Designing a minibinder for an ABM domain-containing protein

The target, an ABM domain-containing protein from an unclassified Novosphingobium: MDLLIKHYVLRAKEGAAEALLAELGRLSELLSALDGVVGVDIWQDEADANRCIFIERWQSAAHYAEGSQRIDKAAFKALIAHLGAPPEVSTLNARGVGEG

The starting binder, 85 residues long: GAEEAVQALFDEYPNMKDEILGFIPAELRKNATLVKISDDRFEILDKDGKILYRLTVEQEAEDRFKVTIEKEGKPPKSFIIFLLN

Predicted complex (target, then binder):
Amino acid sequence: MDLLIKHYVLRAKEGAAEALLAELGRLSELLSALDGVVGVDIWQDEADANRCIFIERWQSAAHYAEGSQRIDKAAFKALIAHLGAPPEVSTLNARGVGEG
Amino acid sequence: GAEEAVQALFDEYPNMKDEILGFIPAELRKNATLVKISDDRFEILDKDGKILYRLTVEQEAEDRFKVTIEKEGKPPKSFIIFLLN
């Protein structure tokens, strides 16, 4: 199954890393309740605590298109308050190596 | 809209590390000009009118815009801009 991956790089304002991680955890819970979300990962850079990676794994692009519109804007407002830069986004398709 | 999202990216994140994010450094922005090419395409010019970056905007939701920045010789990078009330 070829998942659709949304990969975000997030940068907290100085001093806001723990608050950002808390809001990402809340967003992860909201996303996990949506149809078609296979998983969510939150990673923090070991060398720079203000740098976080947020990964959404979706069953398909169609699930993403429908589901992403259902997230409450208030969740994004709370998260944005802790950002020191706009999130960088990449859209990726999972591929099976050697499975062709 | 798209112009507002690009202007926000251009103006509101001055302390971004160019090396890591590919953002426009603050000192470059002081001498650079944002030019609208179309409803969803923009350019950032240096003081001499040379194109530094090309930007494309896609609206993903009512208040959410994806801005893709391209610099010749470098892979494009995309950023999410929220225009919340």

The site centers on target loop residues L83 to P87 and strand residues E88 and V89. The binder's fifth strand runs alongside, its S78 and I80 forming backbone hydrogen bonds with target V89 and P87, respectively. Binder L9, Y13, M16, F79 and I81 surround target P86. On a target helix, F76 and I80 meet binder F82, while K73 forms salt bridges with binder E62 and D63.

All structures and binding effects here are computed, not measured. Each candidate mutates the parent, the best binder so far.

Problem: Would I regret ordering F23V, E62F and S78Y together?

Solution: Probably; predicted binding gets far worse. In the parent, loop residue E62 pairs with target K73, S78 bonds to target V89, and F23 has no steady contact. Phenylalanine cannot keep that salt bridge, but the candidate cannot be placed reliably, and no single mutation can be blamed.

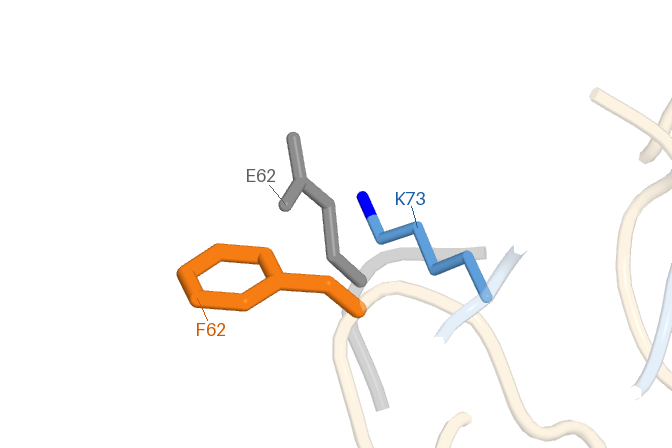
E62F overlaid on the parent's pose near target K73, with the old side chain gray, the new one orange and target residues blue. Here and below, any dashes link polar atoms that lie close in one sampled model; the text goes by what most predictions agree on, which may be fewer bonds.

Problem: Could you check whether I81R gives the target a stronger partner than the parent?

Solution: No, a far weaker one is predicted. The parent's I81, in the fifth strand, rests against target P86, whereas the candidate finds no convincing placement. A long, charged arginine probably suits this nonpolar cluster poorly.

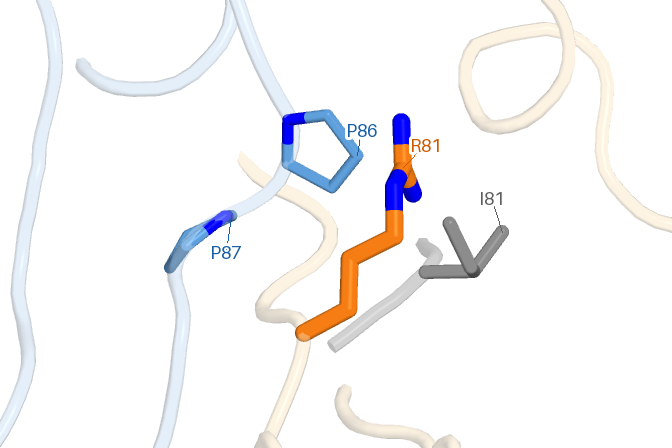
I81R overlaid on the parent's pose, with target P86 and P87.

Problem: Should I prioritize S78V when choosing which binders to make?

Solution: No; modelled binding falls. Valine keeps the backbone bond to target V89 and adds packing there, but binder K66 loses its contact with that residue. The two side chains may compete for space.

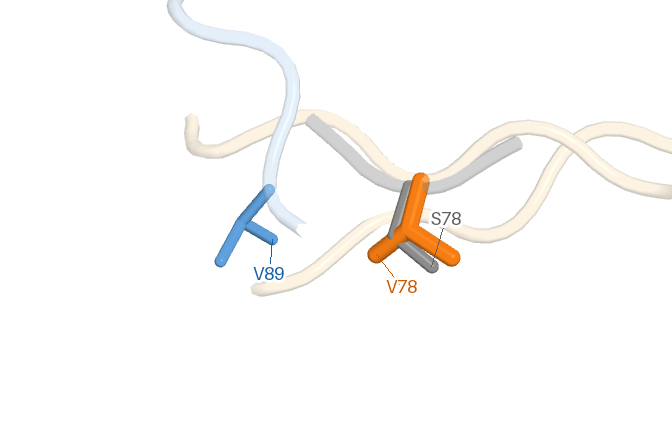
S78V beside target V89.

Problem: Good or bad for binding: I80L?

Solution: Neither, by prediction, so the parent stays. Leucine preserves the backbone bond to target P87 and the contact with V89, and adds packing against target Y8 and P87. Binder R64 loses its hydrogen bond to target Y8, perhaps offsetting the gain.

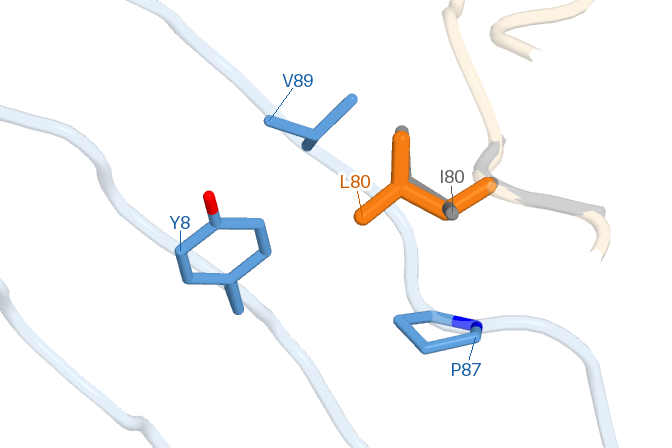
I80L with target Y8, P87 and V89.

Problem: What do L9V, L21E and K66L do to affinity?

Solution: They lower predicted affinity. In the first helix, the shorter V9 no longer reaches target P86. In the fourth strand, L66 only grazes target V89, where lysine lay against it. Position 21 has no steady contact either way, and binder R64 switches its hydrogen bond from target Y8 to S68. Thinner packing plausibly explains the combined loss.

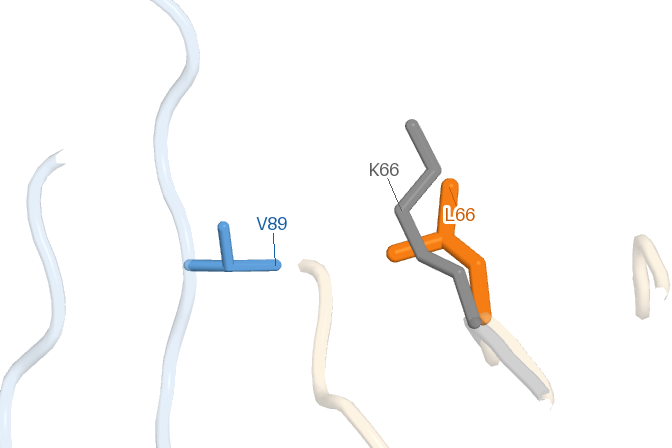
K66L beside target V89.

Problem: Is a candidate with R64V, F79V and F82W something I'd regret ordering?

Solution: Not really; expected binding is about the same, and the parent stays. V64 gives up the hydrogen bond to target Y8, and binder E62 loses its salt bridge. V79 keeps target P86 but trades E88 for P87, while the larger W82 covers target L83 and P87 as well as F76 and I80. Gains and losses may cancel.

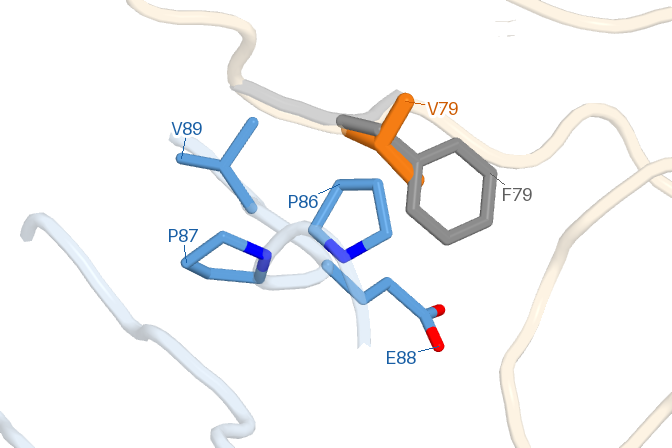
F79V with target P86, P87, E88 and V89.

Problem: Do Y13K, E62W and F79I give the target a stronger partner?

Solution: No, a much weaker one in the prediction. They replace the rings of Y13 and F79, which flank target P86, and the charge that pairs with target K73. With no trustworthy bound structure, their separate effects remain unknown.

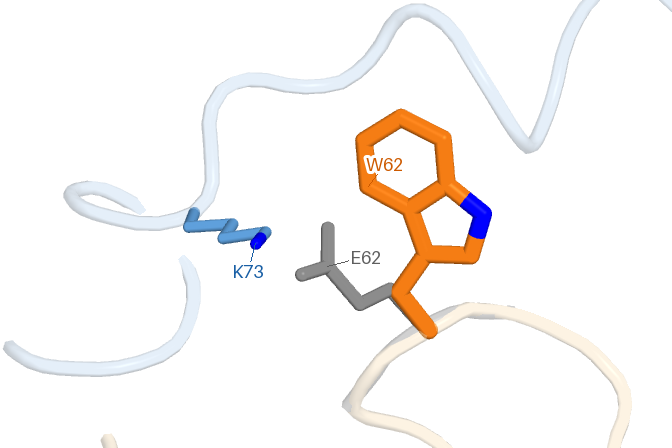
E62W overlaid on the parent's pose near target K73.

Problem: Should Y13R, I20G and F79W together be a priority?

Solution: No; computed binding drops. R13 loses tyrosine's contacts with target G84, A85 and P86, while W79 keeps target P86 and E88 and adds P87. Loop position 20 has no steady contact before or after. The loss at position 13 may matter, but it is not isolated.

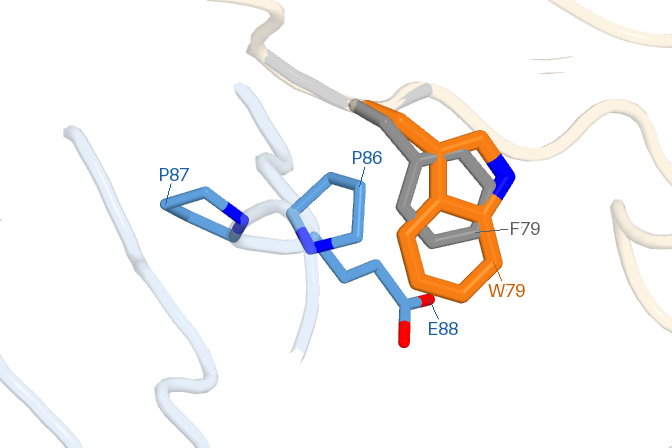
F79W with target P86, P87 and E88.

Problem: Good or bad for binding: A8S, Y13F and A26E?

Solution: Good, by prediction, and all three carry forward into a new parent. Helix positions 8 and 26 have no lasting target contact either way, and F13 does not hold tyrosine's contacts with target G84, A85 and P86. The contacts do not explain this gain.

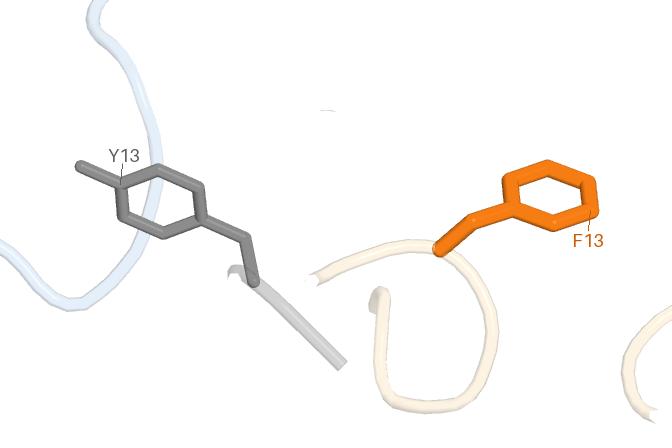
Y13F with the old binder overlaid on the new pose and no target residue close enough to draw.

Problem: How do I20G, S78A and F79Y affect affinity?

Solution: They lower modelled affinity. In this parent, I20 touches target R11, a contact glycine loses. A78 retains the backbone bond to target V89, and Y79 meets target P86 and E88 as phenylalanine does. The cost cannot be assigned from this candidate alone.

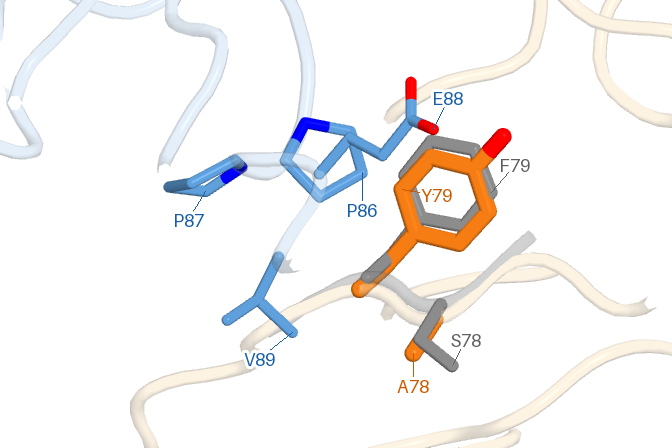
F79Y and S78A with target P86, P87, E88 and V89.

Problem: Would I regret ordering I81L, binding-wise?

Solution: Probably; predicted binding worsens. Leucine still touches target P86, but binder L84 loses contact with target I80. Since arginine also fares poorly here, isoleucine's shape, or its preference for strands, may matter beyond simple hydrophobicity.

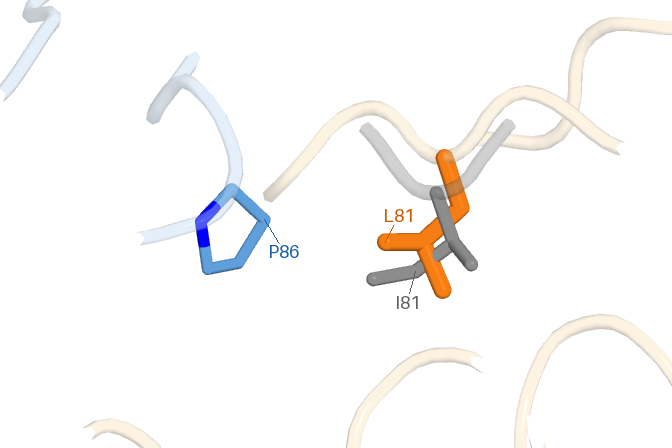
I81L beside target P86.

Problem: Could you check whether I20G alone makes a stronger partner than the parent?

Solution: Yes, a far stronger one is predicted, and it becomes the parent. Position 20 lets go of target R11 and binder L84 of target I80, while binder D18 approaches the like-charged target E88. However, binder F13 gains target L83 and now lies along the loop through P86, and binder M16 gains target A85.

Glycine permits backbone angles that isoleucine resists, which may let the binder's loop settle against the target's. Both earlier candidates containing I20G carry other mutations that may mask this benefit.

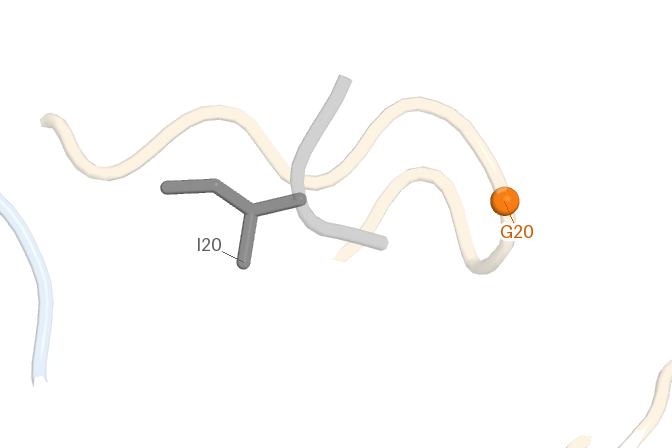
I20G with the old binder overlaid on the new pose and no target residue near enough to show.

Problem: Should I prioritize F13H?

Solution: No; expected binding falls sharply. Histidine keeps target A85 and P86 but loses L83 and G84. Binder R64 also loses a hydrogen bond to target Y64, and binder K77 its contact with target E88. Binder E62 regains its salt bridge, L84 regains target I80 and D18 leaves target E88, evidently without compensating. A smaller, more polar ring probably covers the target loop less well.

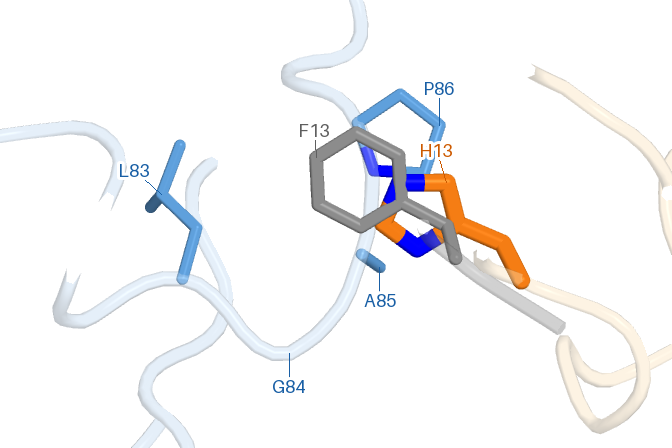
F13H with target L83, G84, A85 and P86.

Problem: Good or bad for binding: F79Y alone?

Solution: Bad, as modelled. Either ring lies against target P86 and E88, but with tyrosine, binder K77 loses contact with target E88. The added hydroxyl may be awkward to accommodate, consistent with the earlier candidate containing F79Y.

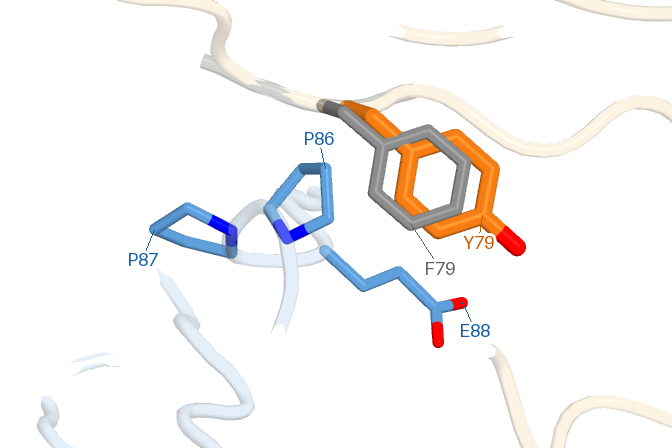
F79Y with target P86, P87 and E88.

Problem: What does F13M do to the binder's affinity?

Solution: It lowers computed affinity. Methionine holds none of phenylalanine's contacts with target L83 through P86. Binder L9, M16 and L84 also lose target P86, A85 and K73, respectively, although E62 regains its salt bridge and L84 reaches target I80. A flat, nonpolar ring may organize this cluster better than a flexible chain.

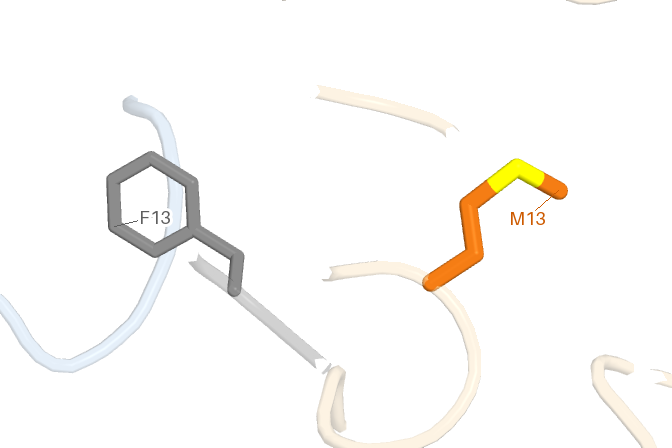
F13M with the old binder overlaid on the new pose and no target residue close enough to draw.

Problem: Would I regret ordering K17I, E19A and S78V together?

Solution: Probably; predicted binding gets much worse. Loop position 17 still has no steady contact, and A19 newly brushes target R11. V78 again keeps its backbone bond and leans on target V89 while binder K66 loses that contact. Binder F13 also loses target L83. These packing losses may outweigh better charge pairing at target E88, which gains a salt bridge with binder K77 and no longer neighbors binder D18.

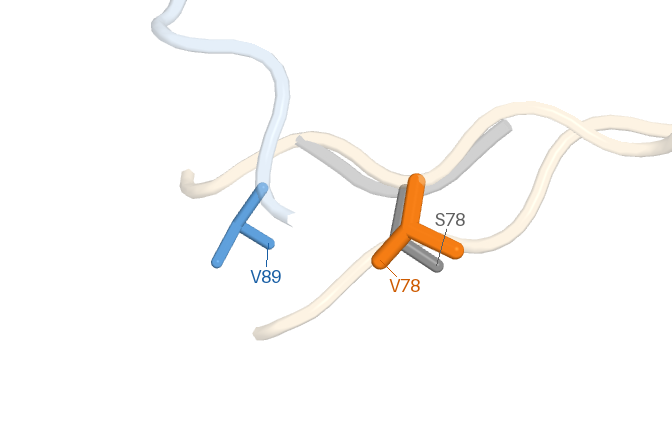
S78V next to target V89.

The best design carries A8S, Y13F, I20G and A26E, and is predicted to bind far better than the start, with a confidently modelled interface.

Its sequence: GAEEAVQSLFDEFPNMKDEGLGFIPEELRKNATLVKISDDRFEILDKDGKILYRLTVEQEAEDRFKVTIEKEGKPPKSFIIFLLN

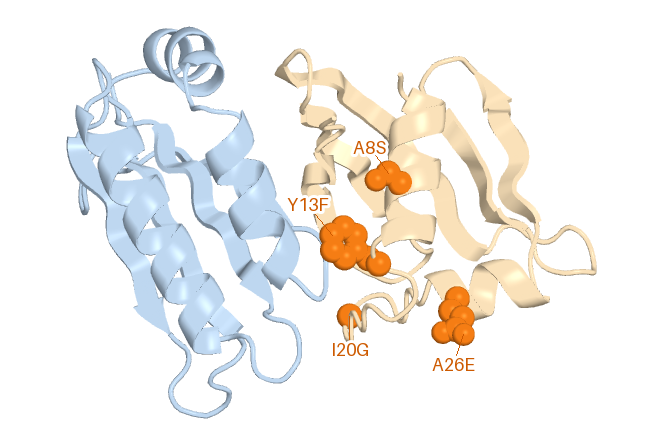
The final complex, with the target pale blue, the binder pale orange and side chains that differ from the start as orange spheres.

The predictions favor a binder that pairs its backbone at positions 78 and 80 with target V89 and P87, and surrounds target P86 with nonpolar side chains: L9, F13, M16, F79 and I81. Phenylalanine is preferred to histidine or methionine at 13 and to tyrosine at 79, and isoleucine to leucine or arginine at 81. Glycine at 20 gives the largest predicted gain, apparently by helping its neighbors reach the target.

Around that core, the predictions favor serine over valine at binder position 78, with K66 against target V89, and accept isoleucine or leucine at 80. The best design also keeps aromatic F82 against target F76 and I80, acidic D63 by target K73, and R64 hydrogen-bonded to target Y8 and Y64, though none is tested alone. Avoid adding charge or polarity around target P86, and be wary of new contacts that displace existing ones.